User: How does an antibody grip a site made largely of loops, where exposed backbone runs between small hydrophobic side chains and a few charges? The target is a c-type cytochrome from Pseudomonadota.

Target sequence: MAKSFAPLLGVTALLCLPALADQDPTARGQALFTGEATPACAICHTLAAAGTSGQIGPNLDELGPTADMVRNAVSRGVGVMPAYADALSSDDIEALVTFVTDATGGD

Starting antibody Fv: VH: QVQLQQSGAELARPGASVKLSCKATGYTFTDHAIQWVKQRPGQGMEWIGAIIPGLDYIRYTQKFKGKATLTADKSSSTAFMQLRSLASEDSAVYYCARNPSGSGFDSFAYWGQGTTLTVSS VL: QAVVTQESALTTSPGETVTLTCRSSTGDEDVLLLANWVQEKPDHLFTGLIGGASNRTPGVPARFSGSLIGDKAALTITGAQTEDEAIYFCALAYDDLWVFGGGTKLTVL

Folding the sequences together gives this model.
């Protein structure tokens, strides 16, 4: 029996899974953008930093939105774009703001 | 290349319902939104709402919630708008419109030819 | 409720440059960044010209350009042609809807 290969559930115990939950806002924003928001932002938007090519909404690299534009659009919606304030926390919305503005060079 | 072909003129009585169609050709129907606009002489143009056929998502302006119902049939690449409880103020020309490819900035790049609805007593 | 204001009518001549403007009643300049310009010709023929304030729809002639000037979105026609005689609508996006202006009737004489 490979005790060293059955590491001890200690390896399991130490996993550290809690540590992975502490990702920075940019990583959280990317996760929301690509799949965890509903509907995912990636379905509608092109953003090179996320590797997405959705064409229903604006290409965000070309739009270059400001932080306020992203925050307002995600929170309240705009035109066709849905509002997310009922489904996302304010921290999640700020994570999306940070991710998009860092990716596009907006403020 | 992109074409939005709308159904023919409608004449209706007050209290009836009507279902208008917008058949899309020249692009992948599920990759874009279809938006609906109402035009009345003297009342300008009003945005009704939008449907994204590739998603289960429909958005209405508050004025048209309960008045309009947007649907889409992916197999025929056709968007529909049903108007219920018709009144004289529903007499108008109704348009469908689509955003452009790629750039994604325009919401009203391509338009259907319009469907005239007349509600008469 | 927000109002989108456009000139009611403008007159120009072939070969001239003319600028149409579009302003939000709220004074919020952020709504101008998504401005759309649409042309209506006789018999309800609508064509999108500009979106995102300055992005020309593919196939639209290069004489049409969009910009932001102060607190307004602007559509400029450089070298107007007689076929440019039409009604031009501006649309601005607010948090729950698109709002259209009343349209500018452009006459080319």
């Amino acid at each position: 029996m490979a005790k060293s290969f059955a590491p001890l559930l200690g390896v399991t115990a130490l996993l550290c899974l809690p540590a992975l939950a502490d990702q920075d806002p940019t990583a959280r924003g990317q996760a929301l953008f690509t799949g965890e928001a509903t509907p995912a932002c990636a379905i509608c938007h092109t953003l090179a930093a996320a590797g997405t090519s959705g064409q229903i909404g604006p290409n965000l690299d070309e739009l270059g939105p400001t932080a306020d534009m992203v925050r307002n659009a995600v929170s309240r919606g705009v035109g066709v774009m849905p509002a997310y304030a009922d489904a996302l926390s304010s921290d999640d919305i700020e994570a999306l703001v940070t991710f998009v503005t860092d990716a596009t060079g907006g403020d | 290349q992109v074409q939005l072909q709308q159904s023919g003129a409608e004449l209706a009585r007050p209290g009836a319902s009507v279902k208008l169609s917008c058949k899309a050709t020249g692009y992948t129907f599920t990759d874009h939104a279809i938006q609906w606009v109402k035009q009345r002489p003297g009342q300008g143009m009003e945005w009704i709402g939008a449907i994204i056929p590739g998603l289960d998502y429909i958005r209405y302006t508050q004025k048209f919630k309960g008045k309009a119902t947007l649907t889409a049939d992916k197999s025929s690449s056709t968007a529909f708008m049903q108007l219920r409880s018709l009144a004289s103020e529903d007499s108008a020309v109704y348009y469908c419109a689509r955003n452009p490819s790629g750039s994604g900035f325009d919401s009203f790049a391509y338009w259907g030819q319009g469907t005239t609805l007349t509600v008469s007593s | 409720q927000a109002v989108v204001t456009q000139e009611s009518a403008l007159t120009t001549s072939p070969g001239e440059t003319v600028t149409l403007t579009c302003r939000s009643s709220t004074g919020d300049e952020d709504v101008l960044l998504l401005a759309n310009w649409v042309q209506e010709k006789p018999d309800h023929l609508f064509t999108g010209l500009i979106g995102g304030a300055s992005n020309r729809t593919p196939g639209v002639p290069a004489r049409f350009s969009g910009s932001l000037i102060g607190d307004k979105a602007a559509l400029t026609i450089t070298g107007a042609q007689t076929e440019d005689e039409a009604i031009y609508f501006c649309a601005l996006a607010y948090d729950d809807l698109w709002v259209f202006g009343g349209g500018t009737k452009l006459t080319v004489l």

Reply: It has to cover the nonpolar patches while giving any buried backbone a hydrogen-bond partner. The site includes I43, a stretch from Q55 to L63, and another from R76 to P82. All structures and outcomes here are predictions from a structural model, plausible but untested by experiment.

Numbering is sequential along each chain. Antibody residues carry VH or VL, and the rest belong to the target. Each mutant is compared with the template, the best design so far.

User: VH F105, in CDR-H3, rests against E62 and L63. What does VH F105Y do?

Reply: It is predicted to be neutral, so the starting design remains the template. The tyrosine keeps L63 and touches P58 and V78 in place of E62. Either ring seems able to cover this mostly nonpolar patch.

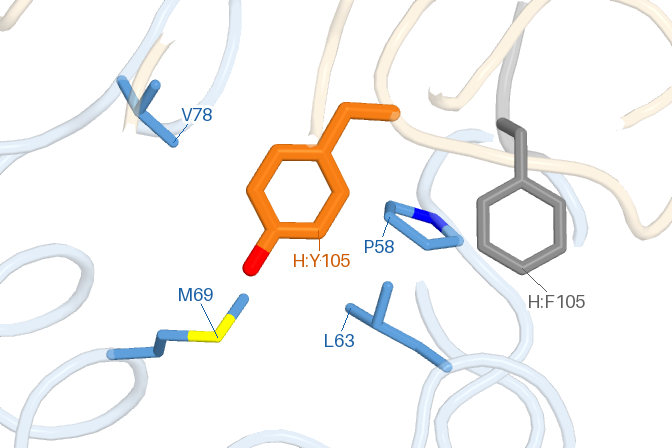
VH F105Y near P58, L63, M69 and V78, with the old binder laid onto the new pose; in close-ups the old side chain is gray, the new one orange and target residues blue. Here and below, any dashes link polar atoms that lie close in one sampled model; only those that persist from model to model count as bonds in the text.

User: What about VH L55I/VL D96G? The leucine, in CDR-H2, touches I43, while the aspartate, in CDR-L3, has no lasting contact.

Reply: The calculation favors the pair, which becomes the template. VH I55 reaches P39 as well as I43, and VL G96 forms a backbone-to-backbone hydrogen bond with G79. Elsewhere, VH D31 gains a similar bond with I56. Glycine may let the loops approach more closely, though this mutant cannot separate the two mutations.

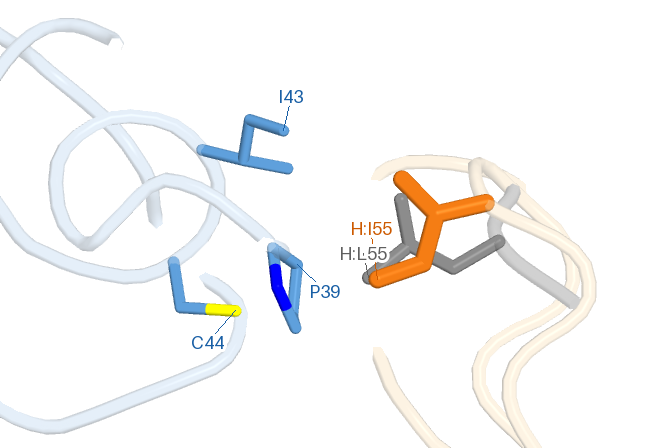
VH L55I with target P39, I43 and C44.

User: In CDR-H3, VH N99 now only grazes I56 and V80, and VH S103 touches and hydrogen-bonds to E62. How does VH N99D/S103R fare?

Reply: It is predicted to bind more weakly and is dropped. VH R103 forms a salt bridge with E62 and VH D99 lies against I56, but the bond from VH D31 to I56 disappears. The salt bridge may not repay that loss and the cost of a carboxylate beside a hydrophobic residue.

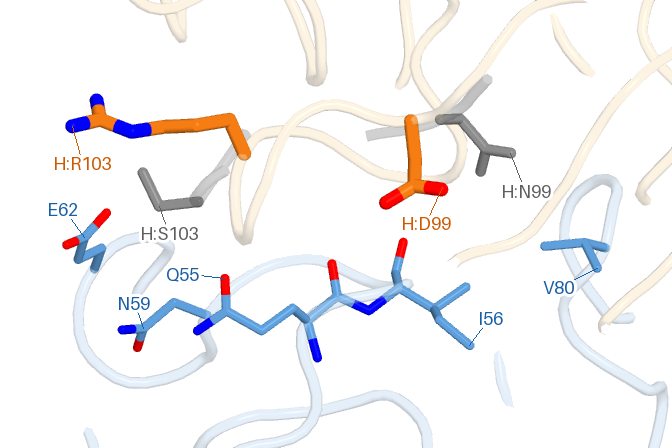
VH S103R and VH N99D with target Q55, I56, N59, E62 and V80.

User: VH D31, in CDR-H1, and VL G96 bond through their backbones to I56 and G79, respectively. What happens with VH D31S/VL G96A?

Reply: The predicted effect is negative, and the template stays. Both bonds are lost: the serine merely brushes Q55 and I56, while the alanine meets G77 and V78. VH N99 picks up backbone partners, apparently without compensating. Either mutation could be responsible.

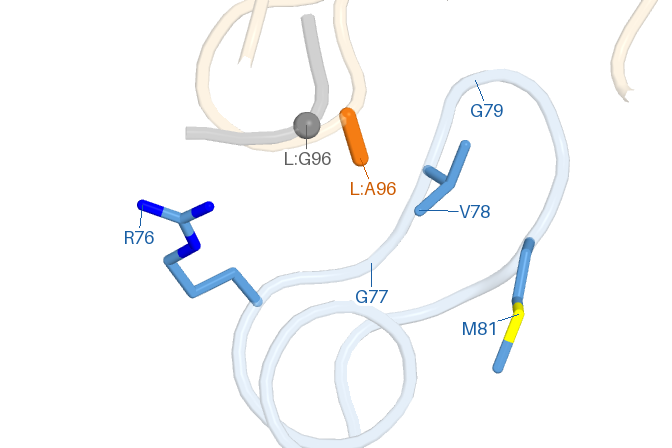
VL G96A with target R76, G77, V78, G79 and M81.

User: VH I55 sits against P39 and I43. What does the calculation make of VH I55M?

Reply: It disfavors it, so isoleucine stays. Methionine keeps both contacts and adds I56, while VH S103 loses its packing against E62. A flexible side chain may cost more to hold in place, but the contacts offer no clear explanation.

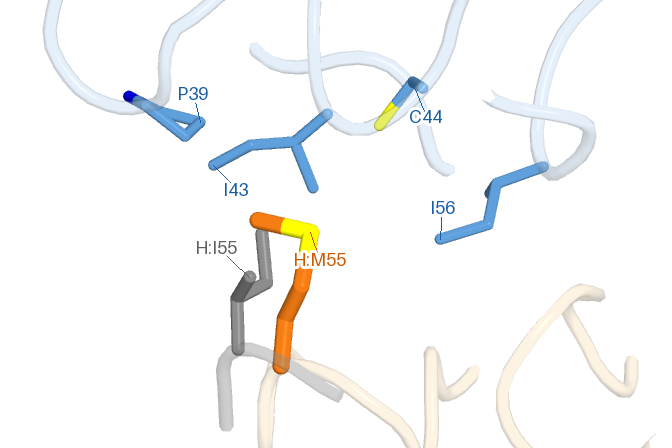
VH I55M with target P39, I43, C44 and I56.

User: Neither VH G54 in CDR-H2 nor VL A53 in CDR-L2 has a steady contact. What about VH G54L/VL A53T?

Reply: This mutant is predicted to bind more tightly and is the new template. The leucine lightly touches I43 and I56, and the threonine stays clear of the target. VH N99 bonds to the backbone of Q55 and I56, and VH R59 meets V80. The loops may settle better, though neither mutation can be credited alone.

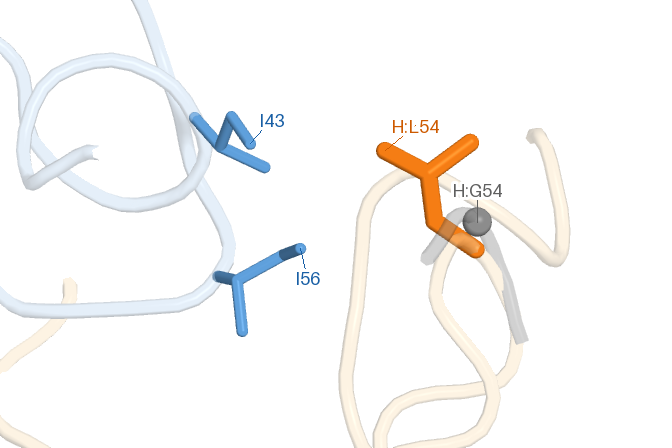
VH G54L with target I43 and I56.

User: VL A93, in CDR-L3, makes no persistent contact either. What is the effect of VL A93V?

Reply: It is predicted to be beneficial and joins the template. Valine reaches V78, so its extra methyl groups probably fill a small gap beside that nonpolar side chain.

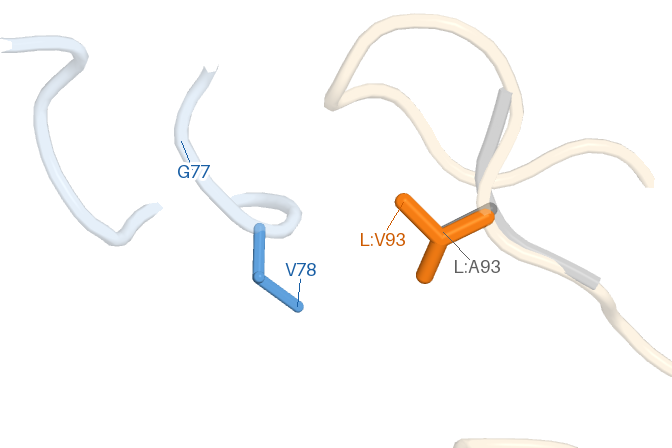
VL A93V with target G77 and V78.

User: VL G96 has its backbone bond to G79. How does VL G96D compare?

Reply: The predicted effect is strongly negative, and glycine stays. Aspartate keeps the bond and lies against R76, but without a salt bridge. VL L34 loses V78, and VH Y57 loses V80. A side chain here probably crowds the target loop and disturbs nearby packing, with an unpaired charge perhaps adding to the cost.

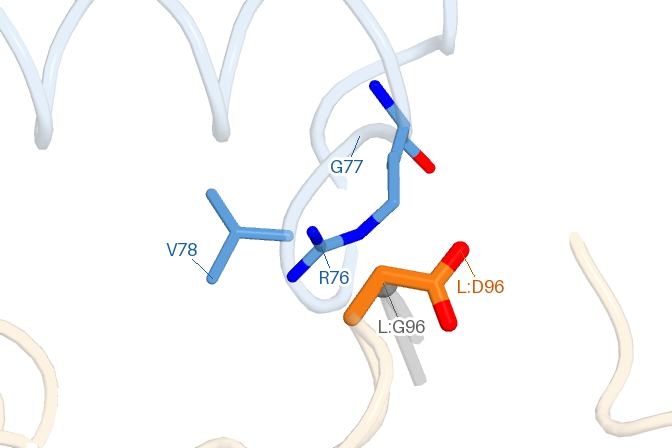
VL G96D with target R76, G77 and V78.

User: In CDR-H2, VH I52 touches I56 and V80, and VH I55 touches P39 and I43. What about VH I52F/I55V?

Reply: The pair is disfavored by the calculation and set aside. Valine keeps P39 and I43, while phenylalanine keeps I56 but trades V80 for C44. VH A50 and VH R59 also leave V80 as VH A33 and VH Q35 move in. The ring may fit this space less well, although the smaller valine could also contribute.

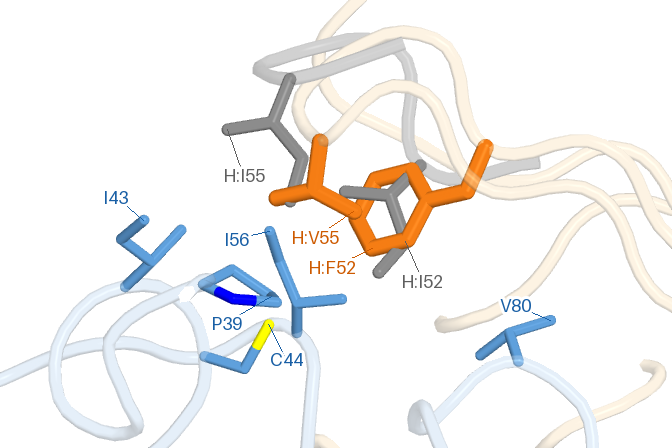
VH I52F and VH I55V with target P39, I43, C44, I56 and V80.

User: VH G104, in CDR-H3, just grazes P58. Does VH G104N change anything?

Reply: It is predicted to be neutral, leaving the template as it is. The asparagine finds no steady partner and probably faces solvent. VH H32 and VH N99 lose contacts with Q55 at little apparent cost.

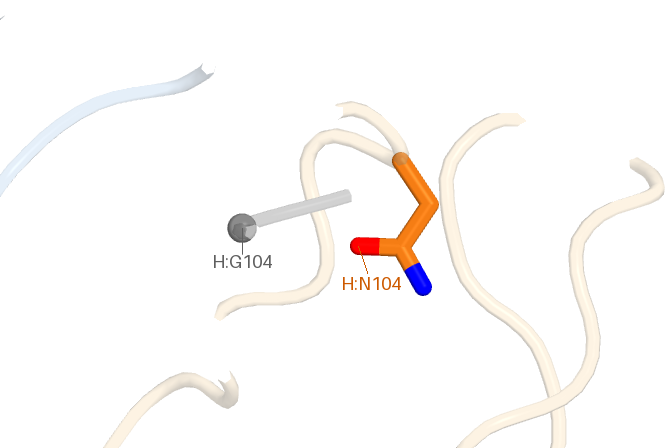
VH G104N, with the old binder laid onto the new pose and no target residue close enough to draw.

User: What about VH D31S/VL G96H, at the residues whose backbones bond to I56 and G79?

Reply: Weaker binding is predicted, so neither is kept. Serine again loses the I56 bond. Histidine retains the G79 bond and touches R76 and G77, but VH R59 loses its bond to the R76 backbone and VL L34 leaves V78. That fits crowding at VL position 96, though the serine may share the blame.

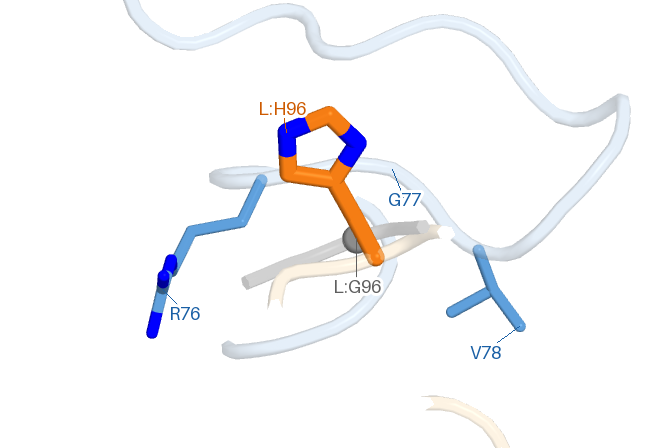
VL G96H with target R76, G77 and V78.

User: And VH I55L/VL G96D? The isoleucine covers P39 and I43, and the glycine bonds to G79.

Reply: The calculation strongly disfavors this mutant, and the template stands. Leucine keeps both contacts. Aspartate behaves as it does alone, keeping the G79 bond and touching R76 while neighbors lose V78 and V80. Since VL G96D alone carries a large predicted penalty, it probably explains most of this one.

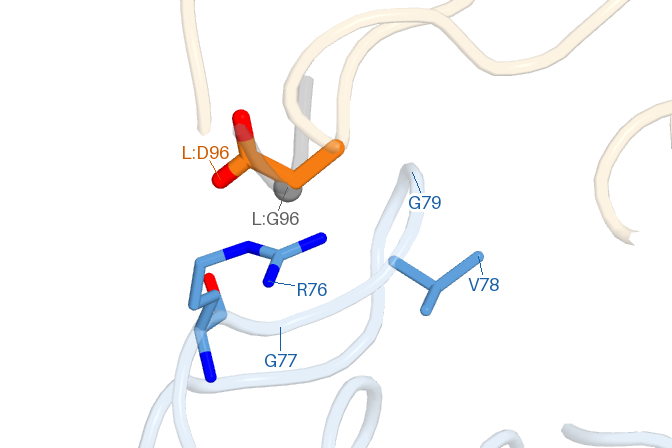
VL G96D with target R76, G77, V78 and G79.

User: VH D56, in CDR-H2, has no stable target contact. What does VH D56G do?

Reply: The predicted effect is negligible, and aspartate is retained. Glycine makes no contact either, suggesting that this charge matters little to the interface.

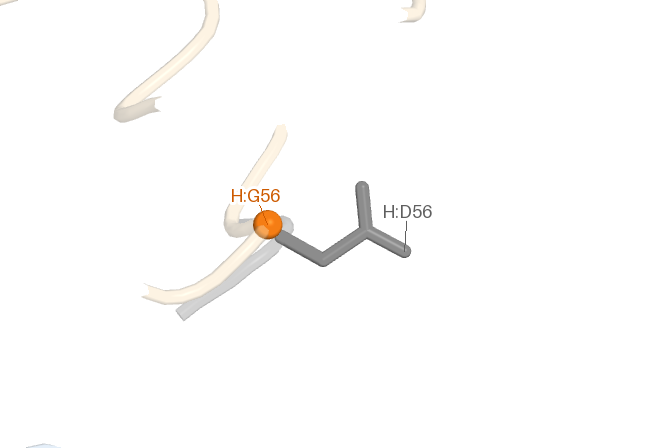
VH D56G, with no target residue near enough to draw.

User: VH N99 hydrogen-bonds to the backbone of Q55 and I56. How does VH N99R fare?

Reply: The predicted effect is positive, and arginine enters the template. It gives up those bonds and lies against G57 and P58, with no salt bridge. VH L54 settles against I56, and VH A33 and VH Q35 replace VH Y57 and VH R59 at V80, while VL L33 loses M69. The likely gain is reach, with the long side chain covering more of the target loop.

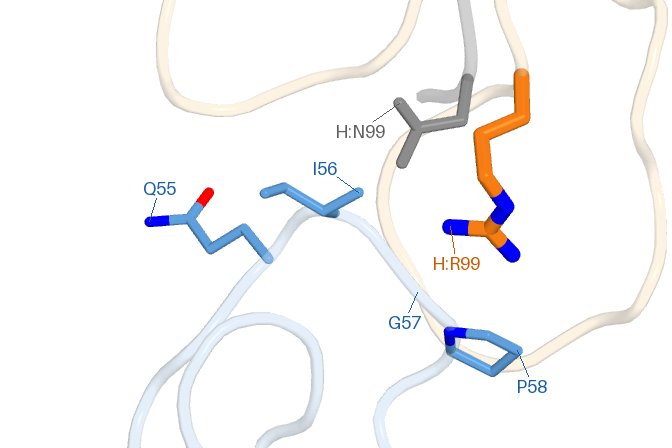
VH N99R with target Q55, I56, G57 and P58.

User: In CDR-H3, VH G102 has a backbone-to-backbone bond with N59. What about VH G102I?

Reply: It is predicted to be neutral and is not carried forward. Isoleucine loses the bond and only skims Q55 and E62, while VH L54 slips off I56. The contacts do not explain why these losses cost so little.

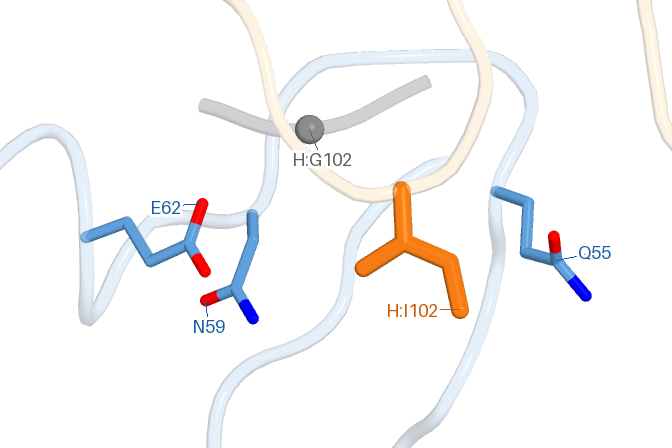
VH G102I with target Q55, N59 and E62.

User: VH D31 still bonds to the backbone of I56. What is predicted for VH D31I?

Reply: The mutation is predicted to be deleterious, so aspartate stays. Like serine, isoleucine loses the bond and has only glancing contact with Q55 and I56. Because the bond comes from the backbone, the aspartate side chain probably helps indirectly, by positioning its loop.

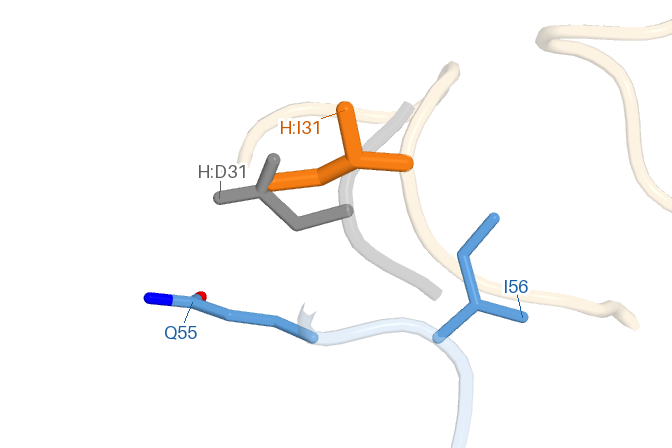
VH D31I with target Q55 and I56.

User: In CDR-H2, VH Y57 rests on P82, and VH R59 bonds to the backbone of R76, G79 and M81. What happens with VH Y57I/R59V?

Reply: This mutant is predicted to bind more weakly and is not adopted. Isoleucine touches P39 instead of P82, and valine scarcely reaches G79 and V80. Valine cannot replace arginine's hydrogen bonds, a plausible cause, though losing the ring against proline may matter too.

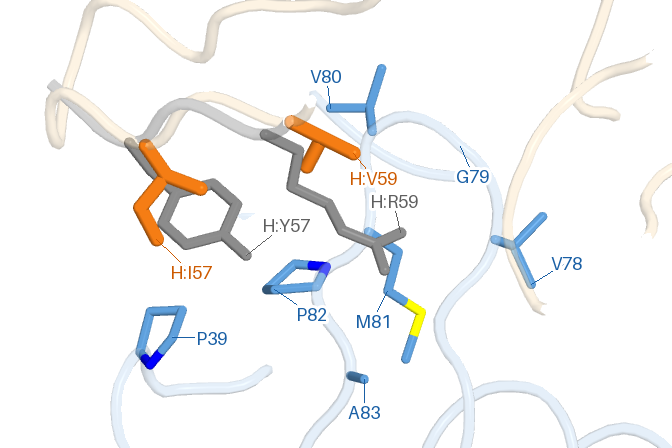
VH R59V and VH Y57I with target P39, V78, G79, V80, M81, P82 and A83.

User: VH T30, in CDR-H1, makes faint contact with I56. What about VH T30I?

Reply: The calculation shows essentially no change, and threonine remains. Isoleucine touches I56 just as faintly, probably sitting too far out to bury useful surface.

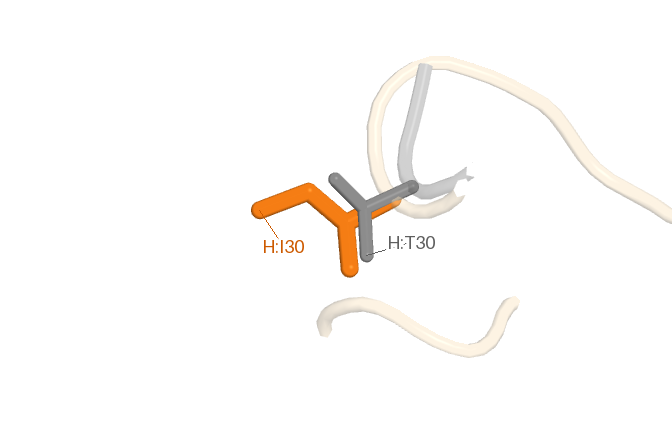
VH T30I, with no target residue close enough to be shown.

User: Which design is best overall?

Reply: The template carrying VH G54L/L55I/N99R and VL A53T/A93V/D96G. It is predicted to bind far more tightly than the starting design, and its interface is modelled with confidence.

Final sequences: VH: QVQLQQSGAELARPGASVKLSCKATGYTFTDHAIQWVKQRPGQGMEWIGAIIPLIDYIRYTQKFKGKATLTADKSSSTAFMQLRSLASEDSAVYYCARRPSGSGFDSFAYWGQGTTLTVSS VL: QAVVTQESALTTSPGETVTLTCRSSTGDEDVLLLANWVQEKPDHLFTGLIGGTSNRTPGVPARFSGSLIGDKAALTITGAQTEDEAIYFCALVYDGLWVFGGGTKLTVL

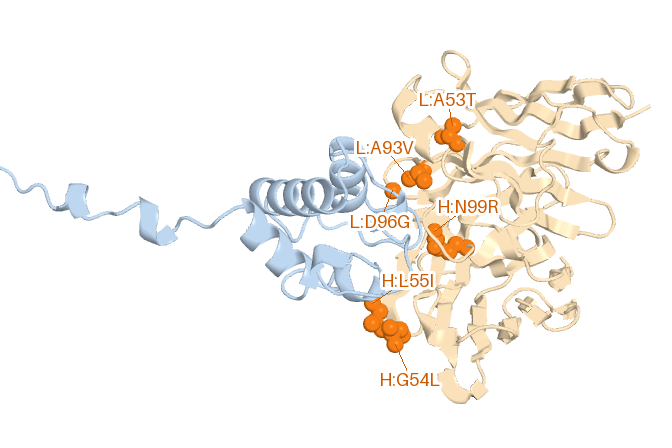
The whole final complex, with the target pale blue, the binder pale orange and side chains that differ from the start as orange spheres.

User: So what does this target want from a binder?

Reply: The predictions favor close backbone pairing surrounded by nonpolar cover. Along the R76 to P82 loop, they favor glycine at VL 96 against G79, arginine at VH 59 bonding to the backbone, and tyrosine at VH 57 over P82, though the last two are only changed together. Valine is preferred to alanine at VL 93, near V78.

Around P39, I43, I56 and V80, the favored design uses branched aliphatic side chains at VH 52, 54 and 55. Aspartate at VH 31 supports the bond to I56, arginine at VH 99 covers G57 and P58, and an aromatic ring at VH 105 covers L63 and V78.

The clearest thing to avoid is aspartate at VL 96, and mutants with alanine or histidine there are also disfavored. So are methionine at VH 55 and replacements of VH D31. An added contact, even a salt bridge, does not ensure a predicted gain, and the substitutions tried at VH 30, 56, 102 and 104 make little difference.